User: The target is a tail protein, with this sequence: MIVTGDIYKIIFKEVQDFGIKAIYDSWNSIDAPLKDEAIVIITSTPIEPDTYWEKTFVYVSICVPDYLGKVNTVRLNELERLSALWIEDEIVCDFDGSWYMISKSSLGIERDNALKCSYVSIKLSFEILNVK
The starting design is a 78-residue minibinder: PSKKELRELIEEIQRELRKVARAAEKEISGLEARIKASNSGKEKDELYAYIRRRVREIKAQMDVLFARLAAAKAELAQ

Co-folded model of the target and the binder:
Amino acid sequence: MIVTGDIYKIIFKEVQDFGIKAIYDSWNSIDAPLKDEAIVIITSTPIEPDTYWEKTFVYVSICVPDYLGKVNTVRLNELERLSALWIEDEIVCDFDGSWYMISKSSLGIERDNALKCSYVSIKLSFEILNVK
Amino acid sequence: PSKKELRELIEEIQRELRKVARAAEKEISGLEARIKASNSGKEKDELYAYIRRRVREIKAQMDVLFARLAAAKAELAQ
Repeated sequence: MIVTGDIYKIIFKEVQDFGIKAIYDSWNSIDAPLKDEAIVIITSTPIEPDTYWEKTFVYVSICVPDYLGKVNTVRLNELERLSALWIEDEIVCDFDGSWYMISKSSLGIERDNALKCSYVSIKLSFEILNVK
Repeated sequence: PSKKELRELIEEIQRELRKVARAAEKEISGLEARIKASNSGKEKDELYAYIRRRVREIKAQMDVLFARLAAAKAELAQ
């Protein structure tokens, strides 16, 4: 059976492909201004009880701090290209007697003025067939 | 088989896994929607029993594919 904590662990493993060491589960864990590249993983938690098929969303933000007071466009473009190739095909994998499917729902660029960073915003669809 | 052939087999199995998973999502989600819409306790009980059977059958199908995938990956790593 797959639970909310497993979703985070699965995505934590998948984001290792970006080679960015600082990984957070909350925006509130990051001090302003952002000093080094970081990944923020936000899991959505409303799982309906007594369902076999569950769908939730996971938001992965690949954050690039400003360079000399400006958006680091070169690095941001590079990460956007890597993100476009990341999870290009759906991932289907078994987990603890159940299985999950991950697909990439959307990809875009966002700005956080308080953290003085820009980020690649990736919305993942995380679907689970729980065998009960 | 060559390493190229093993990589192609792995990709083929992964494509089949995605196909089965998408079909299962459609089937099970549809059945759960019928349960949610039903006003009959008898109908709900029958649908839950059917879903439990279908989930076991789908898991058996997926487990064959996962086993084949694991075997192909193990052979590629040799």
How does it sit?

Reply: Two helices lie across the target's strands and loops. On helix 1, binder L17, A21 and A24 cover the patch around target V92 and W99, while R18 and R22 engage target E90. Binder E25 and I28 meet target W53, and E32 reaches the loop at target T51 and Y52. On helix 2, binder I51 and V55 touch target Y52, K59 lies by target G97 and V131, and M62 and F66 rest against target W99. All structures and binding outcomes here are computed, not measured.

User: How would E32->I/I51->V change engagement with the target?

Reply: It greatly weakens predicted engagement. Binder E32 hydrogen-bonds to the backbone of target Y52, which an isoleucine side chain cannot do, and I51 leans on that same tyrosine. The candidate has no reliable placement, so its new contacts are unknown.

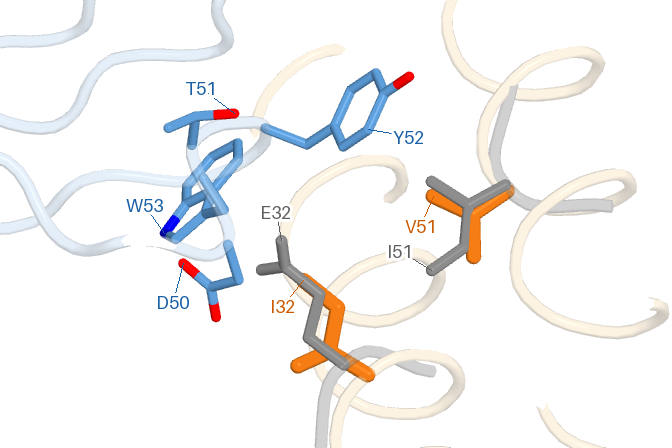
E32->I/I51->V near target T51, Y52 and W53, with old side chains gray, new ones orange and target residues blue. In every panel, a dashed line is a polar contact in that particular model; the text follows the consensus of the predictions, so the two can differ.

User: Gain, loss or no change from L17->E/Y48->F?

Reply: A large predicted loss, again with an uncertain placement. Binder L17 covers target V92, whereas Y48 has no consistent partner. A charge against that greasy valine may be costly, but the changes are not separated.

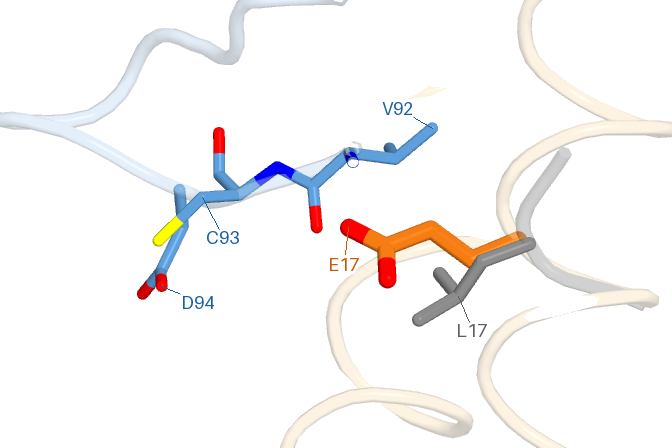
L17->E near target V92, C93 and D94, with the candidate laid onto the parent's pose.

User: How does Y48->H/K73->E rank against the parent sequence?

Reply: About level in predicted binding. Binder H48 now touches and hydrogen-bonds to target Y52, while position 73 stays out of contact. An added hydrogen bond need not bring a gain, and the parent sequence stays.

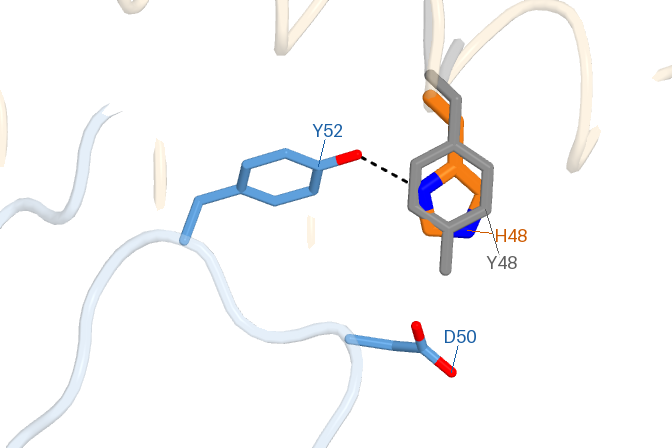
Y48->H near target D50 and Y52.

User: What does K36->E/F66->L do to engagement?

Reply: It weakens it in the prediction. Binder F66 spans target V92, C93, D94 and W99, but leucine reaches only D94. Position 36 merely gives up a faint touch on target E48, so the missing ring is the likelier cause.

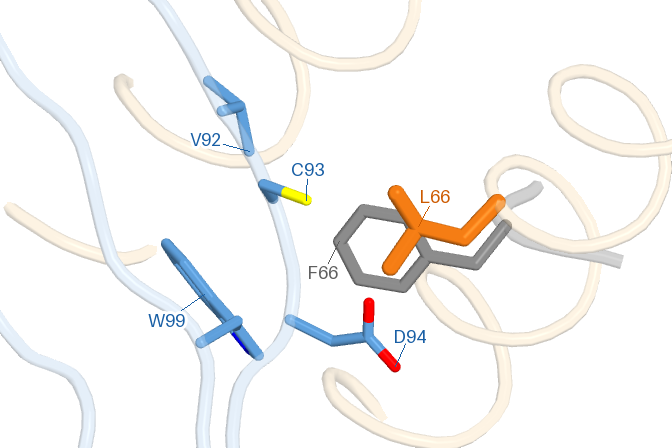
F66->L near target V92, C93, D94 and W99.

User: Is I28->G/K36->T a gain or a loss?

Reply: A predicted loss. Glycine removes the binder's side chain from target W53, T36 has no lasting contact, and binder E32 loses its backbone hydrogen bond. Exposing the tryptophan and loosening the helix could both contribute.

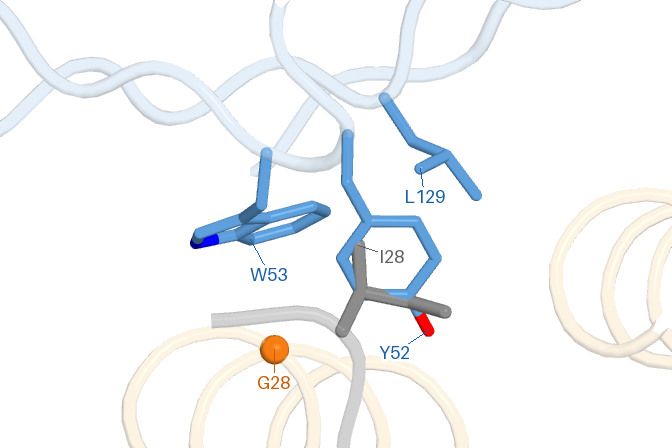
I28->G near target Y52, W53 and L129.

User: Where does E32->K/V64->P rank?

Reply: Far below the parent sequence in predicted binding. Binder K32 bonds to the backbone of target W53, replacing glutamate's contacts with T51 and Y52. Position 64 does not touch the target, but proline may distort helix 2.

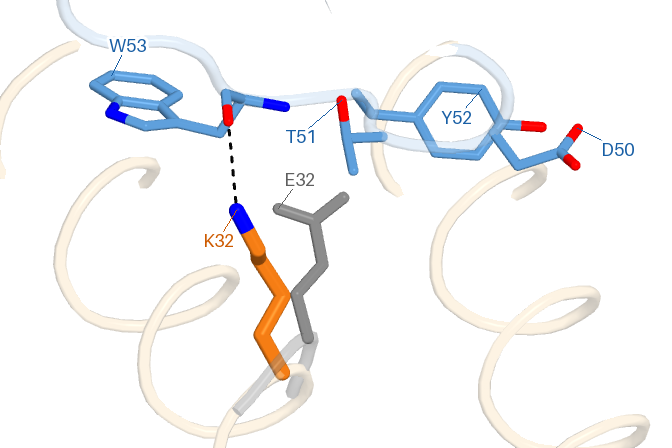
E32->K near target T51, Y52 and W53.

User: How would S29->A/I51->Q affect engagement?

Reply: Predicted engagement is essentially unchanged. Binder position 29 loses its slight brush with target W53, and Q51 lies against target Y52 as isoleucine does. That spot seems to tolerate a polar side chain. The parent sequence stays.

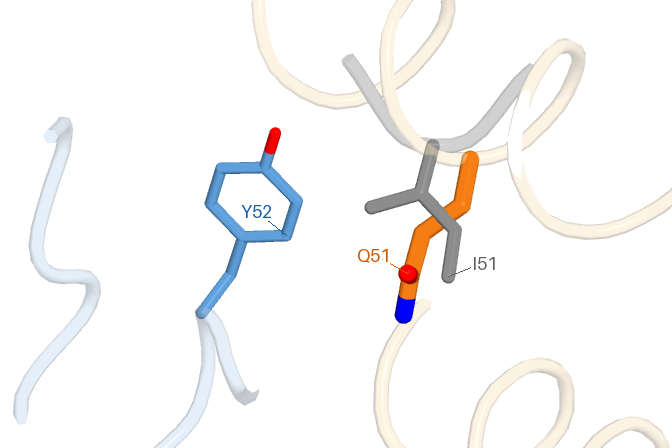
I51->Q beside target Y52.

User: Gain or loss from A21->L/E32->I?

Reply: A large predicted loss, with no dependable pose. Binder A21 nestles among target V92, W99 and M101, where leucine may be too bulky. But E32's hydrogen bond goes too, so crowding remains a guess.

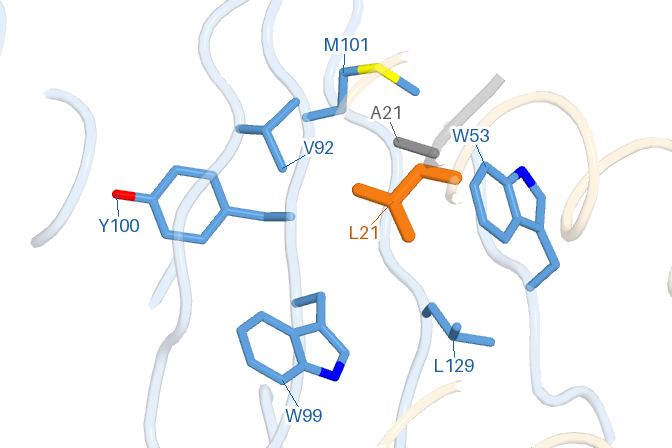
A21->L near target V92, W99 and M101.

User: How does E32->I rank on its own?

Reply: Far below the parent sequence in predicted binding. Binder I32 only grazes target D50 and W53, losing the T51 contact and the bond to Y52's backbone. This change alone could account for both earlier candidates containing it, so their other changes cannot be judged.

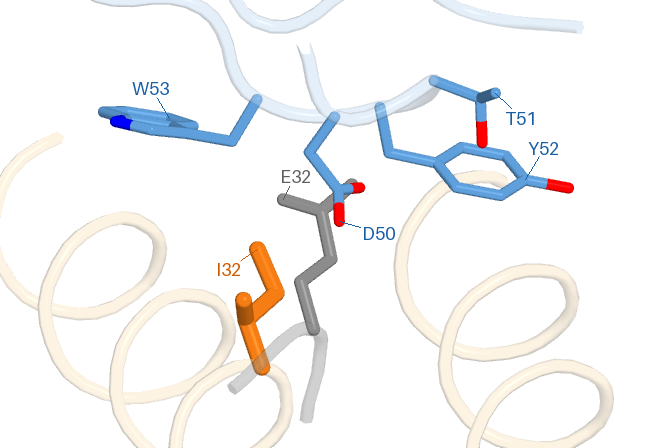
E32->I near target D50, T51, Y52 and W53.

User: What does R52->E do to engagement?

Reply: It strengthens predicted engagement. Binder R52 only skims target Y52, whereas glutamate settles against it and forms a hydrogen bond. Binder E32 also gains contact with that tyrosine, suggesting a snugger fit around the ring. This becomes the parent sequence.

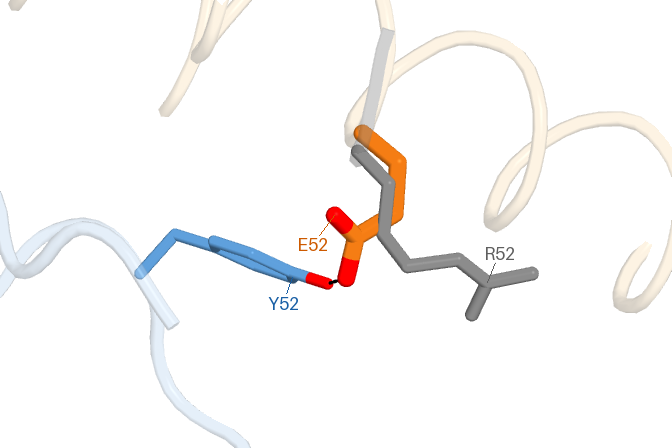
R52->E beside target Y52.

User: Gain, loss or no change from L17->F/I28->V?

Reply: A predicted loss. Binder F17 still meets target V92, and V28 keeps target W53 while trading L129 for Y52. Binder R18 and R22 lose their hydrogen bond and salt bridge to target E90, perhaps because helix 1 shifts.

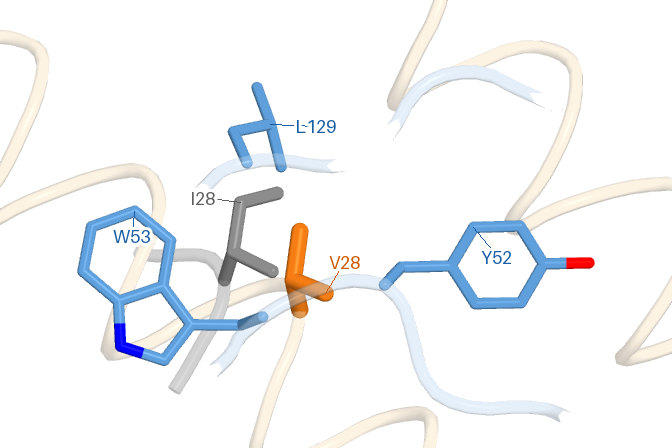
I28->V near target Y52, W53 and L129.

User: Where does S29->T/I51->L rank?

Reply: Above the parent sequence in predicted binding, and both changes carry forward. Binder T29 makes fuller contact with target W53, plausibly through its extra methyl, and L51 keeps target Y52. Either change could be responsible. Binder E52 loses its hydrogen bond, so that bond appears dispensable.

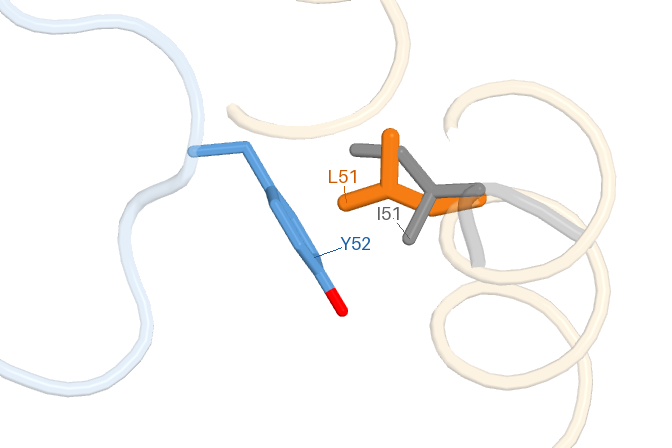
I51->L beside target Y52.

User: How would E32->L alter engagement?

Reply: It weakens predicted engagement. Binder L32 has no stable partner in place of target T51 and the Y52 backbone. Leucine suits a helix, but this loop apparently needs a polar group.

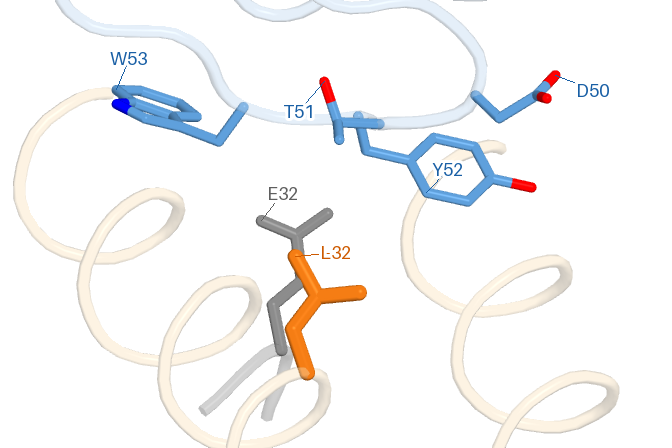
E32->L near target T51, Y52 and W53.

User: Is R18->M/F66->W a gain or a loss?

Reply: A predicted loss. Binder M18 touches target E90 and V92, but loses arginine's D89 contact and its bond to the E90 backbone. Binder W66 keeps target C93, D94 and W99 but misses V92, and A21 slips off target W99 and M101. The fit seems disturbed, despite a new salt bridge from binder E25 to target K55.

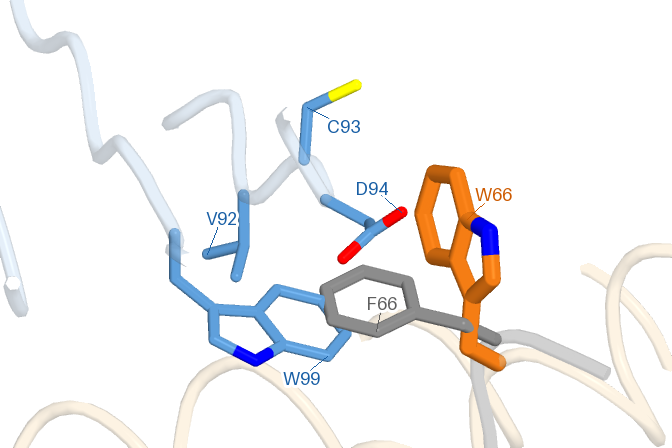
F66->W near target V92, C93, D94 and W99.

User: How does E32->K rank by itself?

Reply: Below the parent sequence in predicted binding. Binder K32 again bonds to the backbone of target W53 instead of Y52, and binder I28 loses target L129. Polarity alone seems insufficient to replace glutamate's hold.

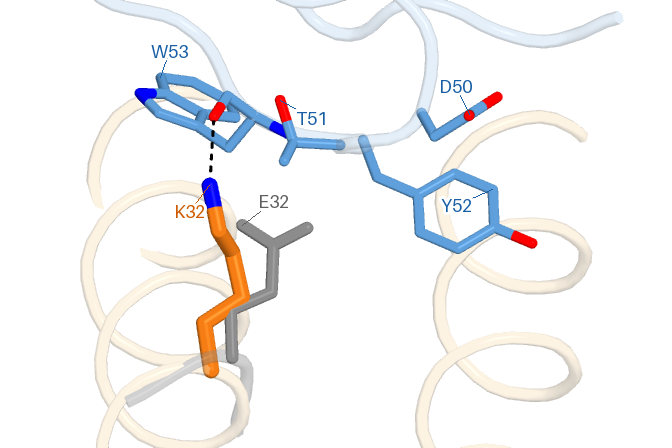
E32->K near target T51, Y52 and W53.

User: What does E25->K/K59->M do to engagement?

Reply: It strengthens predicted engagement, giving a new parent sequence. Binder E25 sits near the like charge of target E127. K25 forms a salt bridge there and keeps target W53, though it lies near the positive target K55. Binder M59 gives up target G97 but adds W99 and L129 to V131, a hydrophobic patch suited to methionine. Both may help, but neither is tested alone.

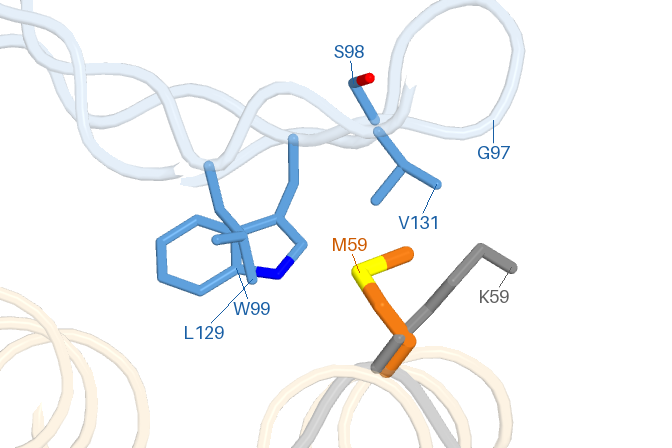
K59->M near target G97, W99, L129 and V131.

User: Gain or loss from V55->L/M59->Q?

Reply: A predicted loss. Binder L55 keeps target Y52 and L129, while Q59 hydrogen-bonds to target W99 and retains V131 but loses L129. Binder I28 also leaves target W53. Poorer hydrophobic cover or the bulkier leucine may be responsible.

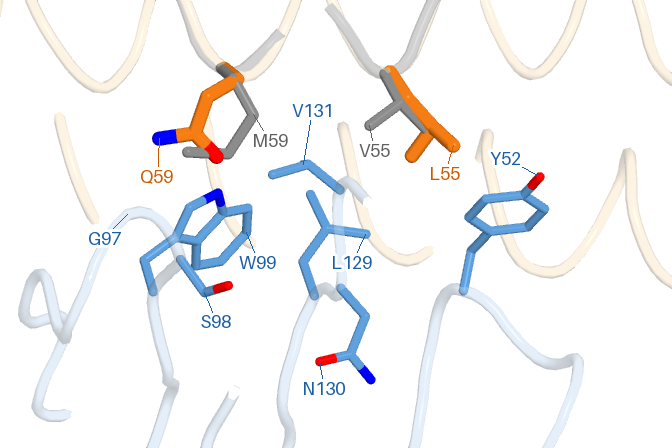
V55->L/M59->Q near target Y52, W99, L129 and V131.

User: Where does M62->Y rank?

Reply: Below the parent sequence in predicted binding. Both binder residues lie against target W99, so the contacts do not explain it. Flexible methionine may simply fit better than a rigid ring.

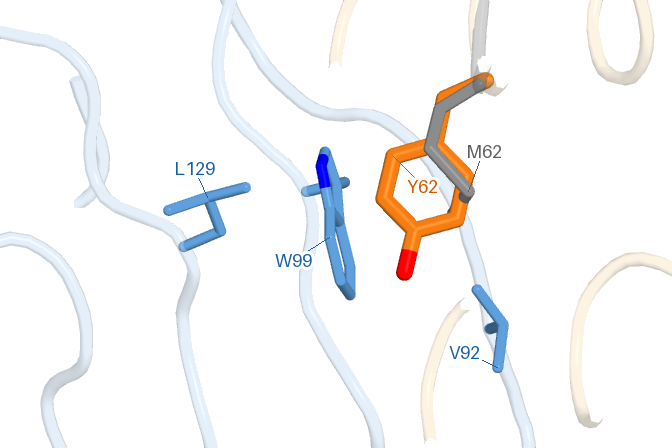
M62->Y near target V92, W99 and L129.

User: How would T29->D/E52->D change engagement?

Reply: It greatly weakens predicted engagement. Binder D29 hardly reaches target W53, and D52 hydrogen-bonds to target Y52 without resting against it. Binder E32 also loses close contact with target T51 and Y52. Short, charged aspartates probably cover these rings poorly and favor helices less.

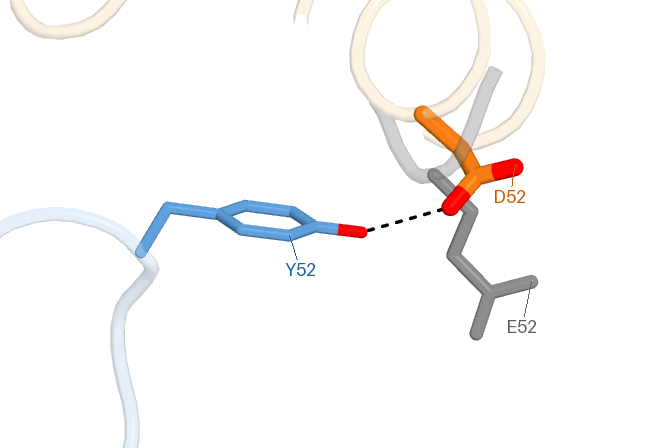
E52->D beside target Y52.

User: Which design is best overall?

Reply: The one carrying E25->K/S29->T/I51->L/R52->E/K59->M. It has a confidently modelled interface and far better predicted binding than the start.
Its sequence is: PSKKELRELIEEIQRELRKVARAAKKEITGLEARIKASNSGKEKDELYAYLERRVREIMAQMDVLFARLAAAKAELAQ

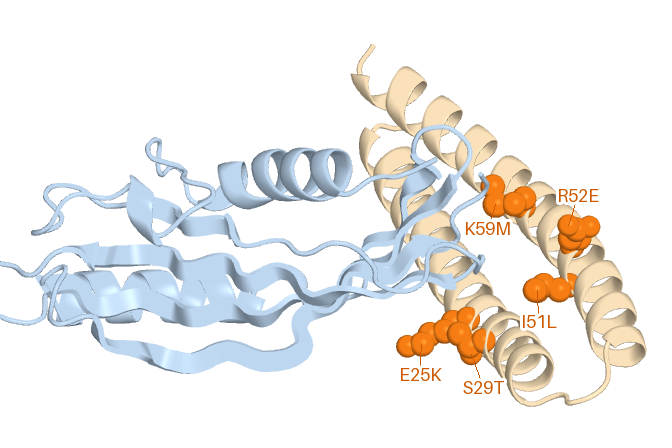
The whole final complex, with the target pale blue, the binder pale orange and side chains that differ from the start as orange spheres.

User: What does this target want from a binder?

Reply: The predictions favor close cover of its exposed aromatic rings, held by a few polar contacts. Around target Y52 and W53, that means binder I28, T29, L51, E52 and V55, with some latitude at 51. Around target V92, W99, L129 and V131, it means L17, small alanines at 21 and 24, methionines at 59 and 62, and F66.

The clearest polar preference is glutamate at binder position 32, which bonds to the backbone of target Y52 and W53. The favored design also pairs binder R18 and R22 with target E90, and K25 with target E127.

The predictions argue against isoleucine, leucine or lysine at binder position 32, and tyrosine at 62. On the weaker evidence of paired changes, they also discourage a charge at 17, shrinking 28, resizing 66, aspartates at 29 and 52, and proline within a helix. An extra hydrogen bond does not appear to make up for lost close contact.